Biochemist: The target is a heme-binding protein from Acetobacteraceae: MFLGTIFFPGLSQAGNSFSGNLSLNQARNLAQVAENRAASNHTAIVVTVVDASGQILLTERMPGAQLASLELSERKAISAIFYKRPSSAFETALAGGKMAVLALPHAMPAGGGVPIFRDGQLTGAIGVSGGNNTQDSDAANTAVNALKW

The starting minibinder is: SPSPAEQREALYQIAMQMFKNLRLLALLVASEPGISDEEREAKKSVLRGALRPIKKLARATAATPEQKRAAERAIRTLERMLG

Co-folded model of the target and the binder:
């Protein structure tokens, strides 16, 4: 019955909490940093943080953020998960006349979605909506750049 | 490989997805705070420019009366939103 240490280390870690995903505590930190950045610009936002599978870890709405930003923040985060690039890249492409980006499933051509990598591996994404697209991207990037592993 | 009917259906579905994305962007542009009226109009103009060929695609590929009605509803909504 005994196969030594291989049984226990592998099995206890095989719960598929493999190291590629954000924790809820990291998601809270991301949201707080993004919200602080938006508040410094007098902007009320919604922040949605998703894991690498695109599942929501949290959504937070600052008082005064418009209700449409709930859906928009999620869509920006999902865009970043599916394409592993900022949603602003699609906004730039569309403004440059590349209308085919509108046919891409789950792409959101509006800044504010940013993928989160650890050692080159996608671990999640943040989506921000409520300011203008530049403010939303700035808040999202500020949060990701401050994230500690 | 897909038949001509399957290709037509796929192109129709692509057009309808593009309308869905245009609608979300139109909502975002309409509500975007902290931009000038000129900047808002410029963003709306980009979306209007994209709408024109997508209208043509949807109209050319909608095969059934139900698909034609859905495409025209989407077009009316977007034209209202984008002025």
């Amino acid at each position: 019955m005994f196969l030594g240490t291989i049984f226990f280390p592998g099995l206890s870690q095989a719960g598929n909490s493999f190291s590629g995903n954000l924790s809820l505590n990291q998601a809270r930190n991301l949201a707080q940093v993004a919200e602080n950045r938006a508040a410094s610009n007098h902007t009320a936002i919604v922040v949605t943080v998703v894991d690498a599978s695109g599942q929501i870890l949290l959504t937070e709405r600052m008082p005064g953020a418009q209700l449409a930003s709930l859906e928009l923040s999620e869509r920006k985060a999902i865009s970043a998960i599916f394409y592993k690039r900022p949603s602003s890249a699609f906004e730039t492409a569309l403004a440059g006349g590349k209308m085919a980006v509108l046919a891409l499933p789950h792409a959101m051509p509006a800044g504010g979605g940013v993928p989160i990598f650890r050692d080159g591996q996608l671990t999640g994404a943040i989506g921000v909506s409520g300011g203008n697209n530049t403010q939303d991207s700035d808040a999202a990037n500020t949060a990701v750049n401050a994230l500690k592993w | 490989s897909p038949s001509p009917a399957e290709q037509r259906e796929a192109l129709y579905q692509i057009a309808m997805q593009m309308f869905k994305n245009l609608r979300l962007l139109a909502l975002l542009v309409a509500s975007e705070p902290g931009i000038s009226d000129e900047e808002r109009e410029a963003k709306k103009s980009v979306l209007r420019g994209a709408l024109r060929p997508i209208k043509k695609l949807a109209r050319a590929t909608a095969a059934t009366p139900e698909q034609k009605r859905a495409a025209e509803r989407a077009i009316r909504t977007l034209e209202r939103m984008l002025g």

Structural biologist: Every structure and change in binding we discuss is predicted, not measured.

Biochemist: The binder's P33, in a loop, rests on target G131, and its P53, in helix 2, on target M99. Would P33V+P53Q disrupt binding?

Structural biologist: No, predicted binding looks undisturbed. V33 forms a backbone-to-backbone hydrogen bond with target N132, and Q53 still meets M99. Only an improvement replaces the template, our best design so far, so we keep the starting sequence.

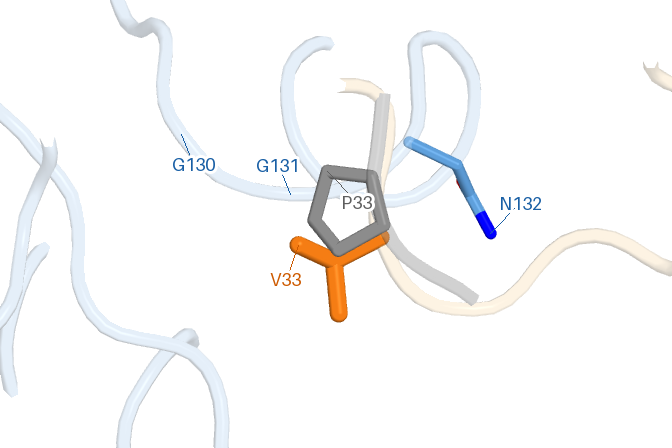
P33V beside target G130, G131 and N132, with the old side chain gray, the new one orange and target residues blue. Each close-up shows one of several predicted models, with close polar atoms joined by dashes; the text follows the consensus of the predictions, so the two can differ.

Biochemist: On binder helix 1, L25 touches target P109 and L28 touches target L72. Tell me whether L25W+L28F leaves binding better or worse.

Structural biologist: Neither; modelled binding is about equal. Both contacts survive, while W25 adds target L94 and F28 adds target K76, M108, A110 and N133. There seems to be room for aromatic rings, but touching more residues brings no net benefit.

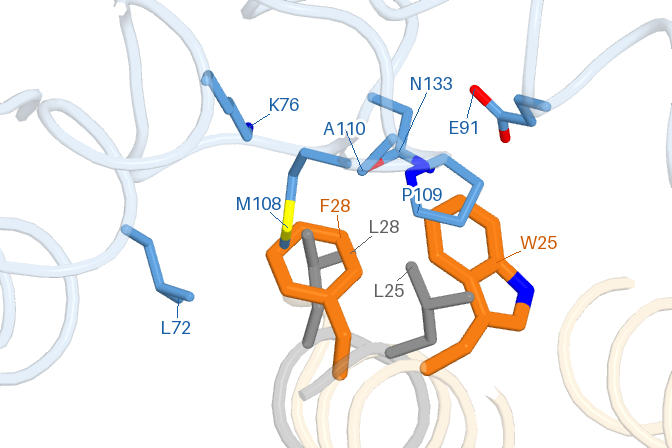
L25W+L28F among target L72, K76, M108, P109 and their neighbours.

Biochemist: Binder N21, in helix 1, hydrogen-bonds to the backbone of target L102, while loop residue E32 meets target N132 and bonds to the backbone of N133. Is it correct to say that N21W+E32Q outperforms the template?

Structural biologist: Incorrect; it is predicted to do far worse. W21 lies against target R75, L102, H106 and M108 but loses the hydrogen bond, whereas Q32 still engages N132 and N133. Replacing a small backbone-binding amide with a bulky ring is the likelier cause, though neither mutation appears alone.

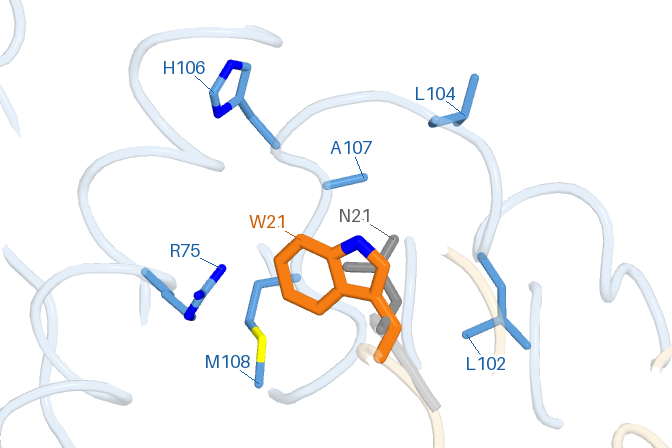
N21W with target R75, L102, H106 and M108 among the surrounding residues.

Biochemist: In binder helix 2, K43 only grazes target E91 and N133, and P53 sits on target M99. Is binding better after K43R+P53R, or not?

Structural biologist: No, it's computed to be worse. R53 keeps M99 and hydrogen-bonds to the backbone of target G97, and binder I54 also reaches M99. R43 stays marginal. These contacts don't explain the decline.

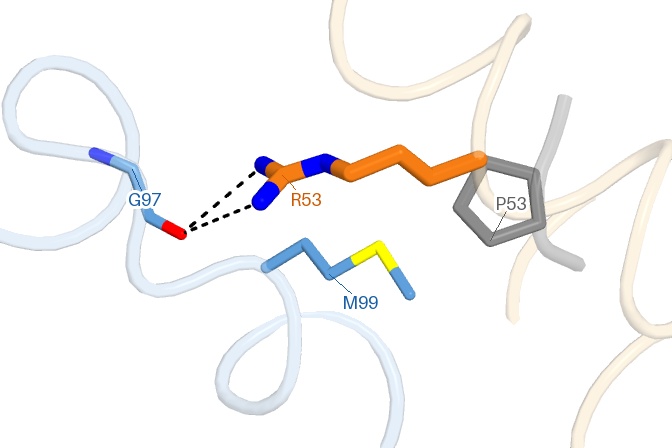
P53R beside target G97 and M99.

Biochemist: Binder L25 rests on target P109, and G49 in helix 2 skims target M99. Would L25R+G49L disrupt binding?

Structural biologist: Yes, predicted binding suffers badly. R25 touches target L94 and P109 and bonds to the P109 backbone, while L49 finds no lasting partner. The binder shifts, gaining some helix 1 contacts but losing those of V46 with target L94 and P53 with M99, along with the E32 hydrogen bond. Burying a charge among nonpolar residues may be the cost, though G49L could contribute.

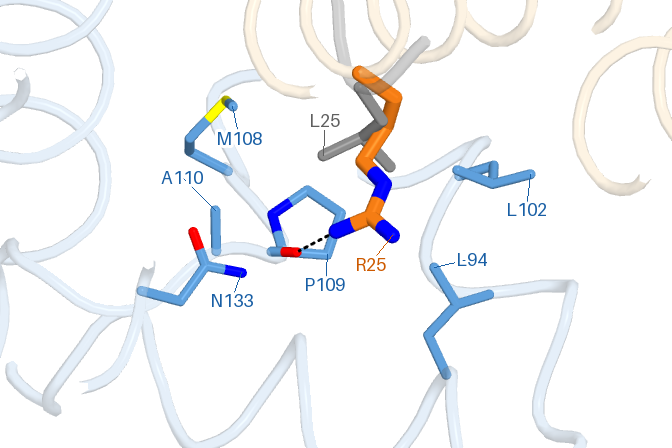
L25R near target L94, L102, M108, P109, A110 and N133.

Biochemist: Take binder L28 again, against target L72. Does L28N leave binding better or worse than the template?

Structural biologist: Neither; the prediction is about level. N28 keeps L72, adds target M108 and hydrogen-bonds to target N133. Binder L24 and L27 gain contacts, while V46 leaves target L94. The new interactions may just offset the loss of leucine's hydrophobic surface.

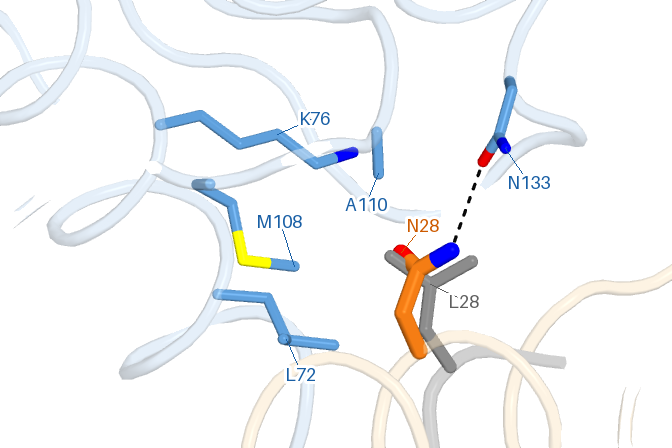
L28N amid target L72, K76, M108, A110 and N133.

Biochemist: Binder Q13, in helix 1, has no stable contact with the target. Is it correct that Q13R outperforms the template?

Structural biologist: Incorrect; computed performance is on par. R13 finds no partner either, which probably explains why the added charge matters so little.

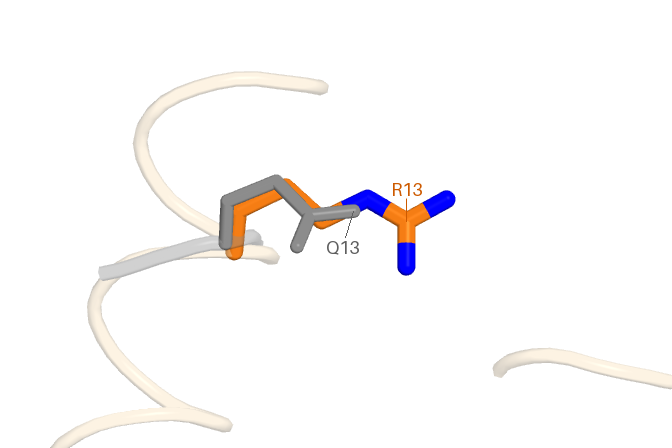
Q13R, with no target residue close enough to draw.

Biochemist: K20, on the same helix, also lacks a steady target partner. Is binding better after K20F?

Structural biologist: Better, yes, in the prediction, so this mutant becomes the template. F20 itself only brushes target R75. However, binder Q17 gains contact with target A103 and L104, and N21 settles against target L102, while the E32 hydrogen bond and the V46 and P53 contacts disappear. The benefit may be indirect, through the seating of helix 1, or come from removing a positive charge near R75.

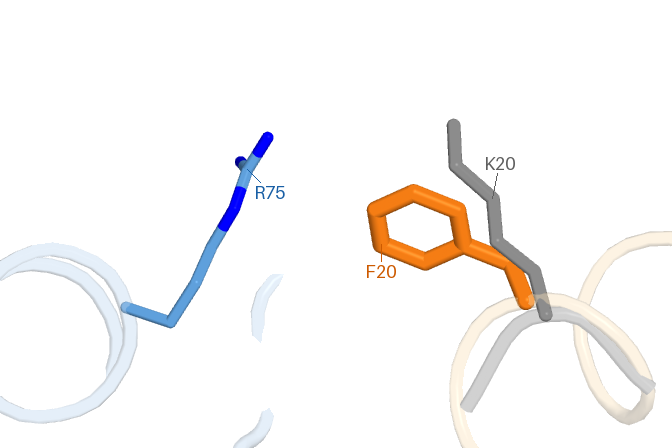
K20F beside target R75.

Biochemist: Binder P53 now has no consistent target contact. Would P53V disrupt binding?

Structural biologist: Yes, binding is expected to weaken. V53 doesn't engage the target either, so the contacts offer no explanation. Proline often disturbs helices, but this one might support a useful local shape.

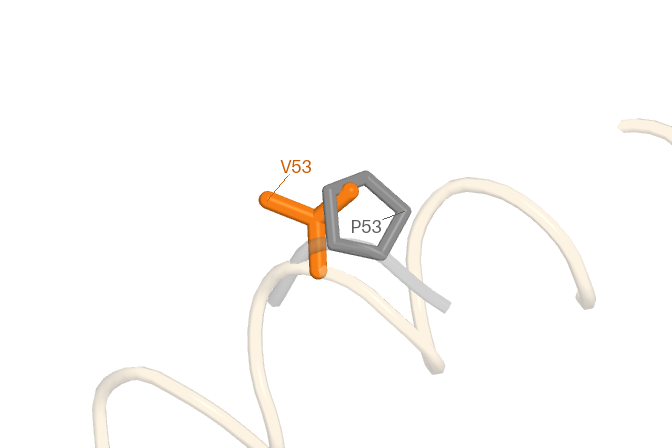
P53V, with no target residue near enough to show.

Biochemist: Binder D37 and G49, both in helix 2, make no steady contact with the target in this template. Tell me whether D37E+G49K makes binding better or worse.

Structural biologist: Worse, as modelled. Neither new side chain picks up a partner, so the cause is unclear. Both mutants that replace G49 fare poorly, but each carries another mutation.

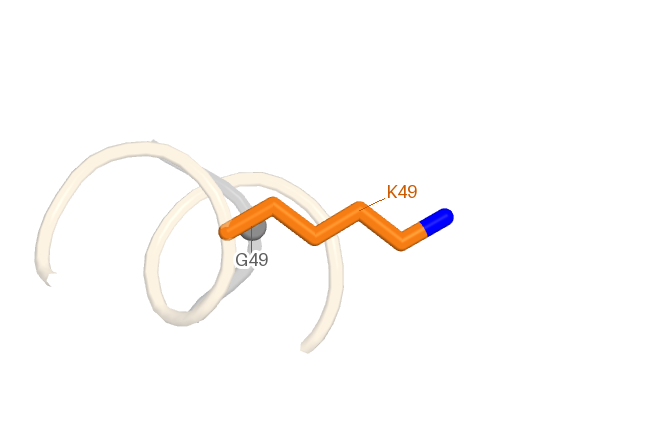
G49K, with no target residue within drawing distance.

Biochemist: Binder L28 still leans on target L72. With K20F in place, is it correct to say that L28N outperforms the template?

Structural biologist: Incorrect; this time it is predicted to underperform. N28 again touches target L72 and M108 and bonds to N133, but the earlier gains at binder L24 and L27 don't recur. Trading hydrophobic surface for a hydrogen bond apparently breaks even in one background and costs something in another.

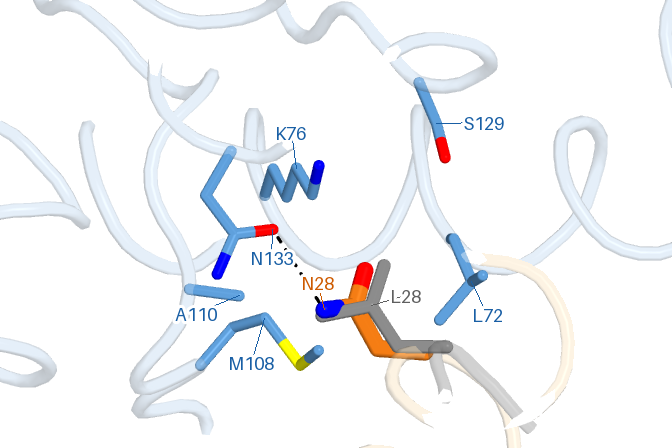
L28N with target L72, K76, M108, A110, S129 and N133.

Biochemist: In binder helix 1, A10 has no regular partner, while Q17 lies against target A103, L104 and P105. Is binding better after A10R+Q17T, or not?

Structural biologist: Yes, predicted binding improves, and both mutations join the template. R10 makes no steady contact, and T17 keeps only A103. Binder L27 gains target A68, while E32 leaves target N132. The shorter threonine might let the helix sit more comfortably, but the two mutations' effects can't be separated.

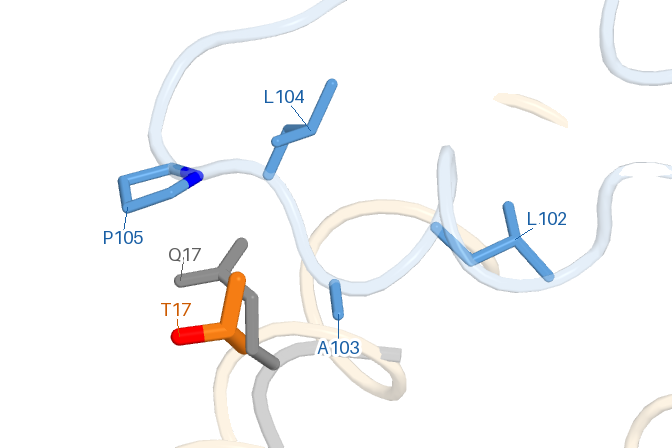
Q17T beside target L102, A103, L104 and P105.

Biochemist: Binder R23, in helix 1, forms a salt bridge with target E71, and L25 still meets target P109. Would R23E+L25R disrupt binding?

Structural biologist: Yes, severely, according to the prediction. The binder can't be placed reliably, so there are no new contacts to describe. E23 would presumably repel E71, and R25 again brings charge to a nonpolar patch. Either could be responsible.

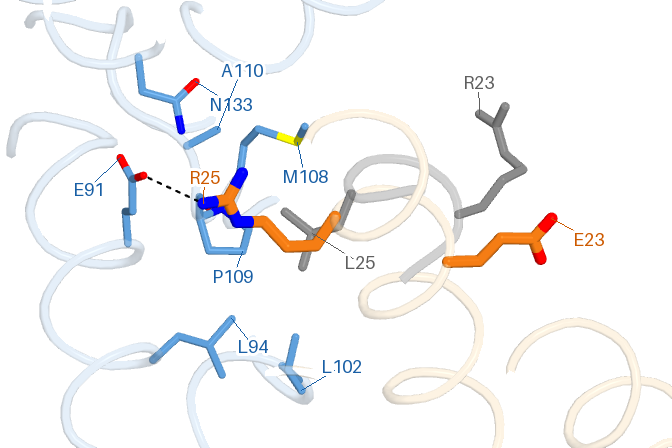
R23E+L25R, with target residues including L94, L102, M108 and P109.

Biochemist: Binder A50, in helix 2, now hardly reaches target M99. Does A50Y leave binding better or worse?

Structural biologist: Better, as computed, and it is carried into the template. Y50 lies against target L94, M99 and L102, and binder M18 and P53 also gain contact with M99. The large ring probably covers a hydrophobic patch that alanine is too small to fill.

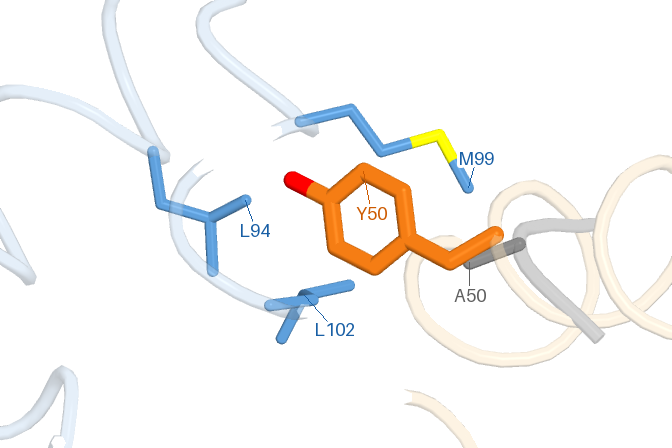
A50Y with target L94, M99 and L102.

Biochemist: Binder L28 contacts target L72, while the adjacent V29 has no firm target contact. Is it correct that L28H+V29L outperforms the template?

Structural biologist: Incorrect; modelled binding is weaker. H28 touches target L72, M108 and A110 and hydrogen-bonds to K76 and N133, while L29 stays unengaged. As with asparagine, those bonds may not outweigh the cost of stripping water from a polar side chain, although V29L may share the blame.

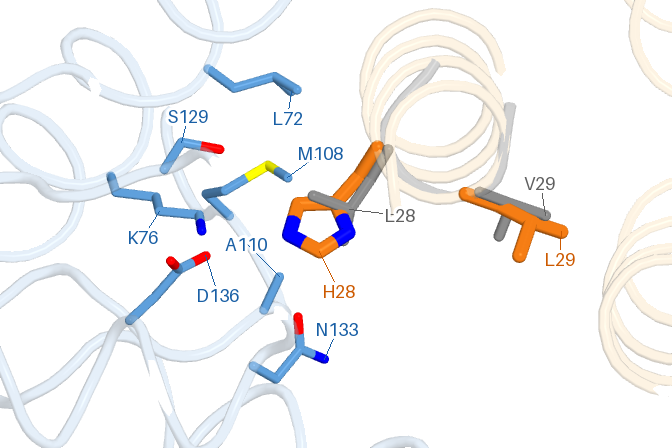
L28H+V29L near target L72, K76, M108, A110, N133 and their neighbours.

Biochemist: Binder I14, in helix 1, just brushes target A103. Is binding better after I14M?

Structural biologist: Not better; predicted binding is essentially unchanged, and the template stands. M14 makes fuller contact with A103, but binder M18, N21 and L27 lose packing against target M99, L102 and A68, respectively. The gain and losses plausibly cancel.

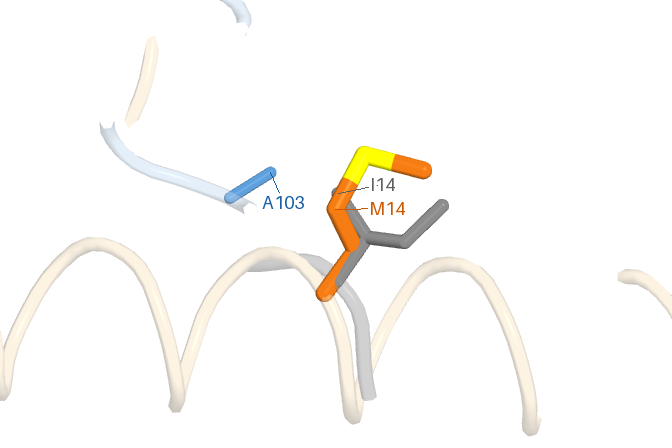
I14M beside target A103.

Biochemist: Which design comes out best overall?

Structural biologist: The one carrying A10R+Q17T+K20F+A50Y, predicted to bind far better than the starting design, with a confidently modelled interface: SPSPAEQRERLYQIAMTMFFNLRLLALLVASEPGISDEEREAKKSVLRGYLRPIKKLARATAATPEQKRAAERAIRTLERMLG

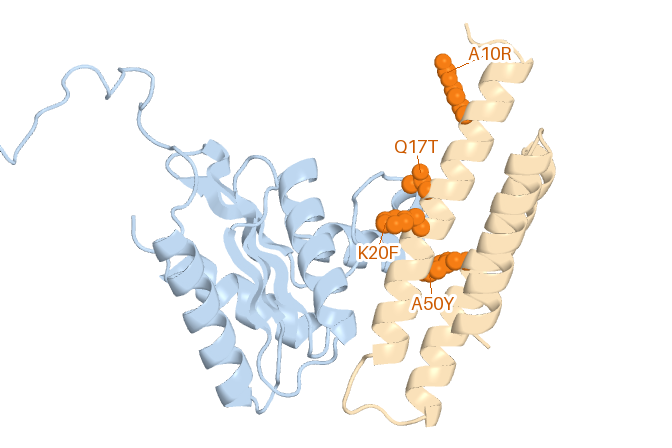
The whole final complex, with the target pale blue, the binder pale orange and the side chains changed by A10R+Q17T+K20F+A50Y as orange spheres.

Biochemist: So what does this target want from a binder?

Structural biologist: The predictions favor a mostly hydrophobic face on helix 1. Binder M18 covers target M99, L102 and A103; L24 meets target E71, R75 and M108; L25 sits on target P109; and L27 and L28 share target L72. Polar side chains suit places with a specific partner: the small amide of N21 bonds to the target backbone at L102 and L104, and positively charged R23 pairs with target E71. On helix 2, a large aromatic residue at position 50 suits the target's L94, M99 and L102 patch, supported by binder P53 and I54. At the margins, phenylalanine is favored over lysine at 20, and R10 with T17 is favored as a pair.

The predictions argue against replacing binder P53 with valine or making position 28 polar. On the less certain evidence of double mutants, they also discourage arginine at 25, bulk at 21, negative charge at 23 and replacing G49. Extra contacts or hydrogen bonds alone don't ensure better predicted binding, and a mutation tolerated in one template can be costly in the next.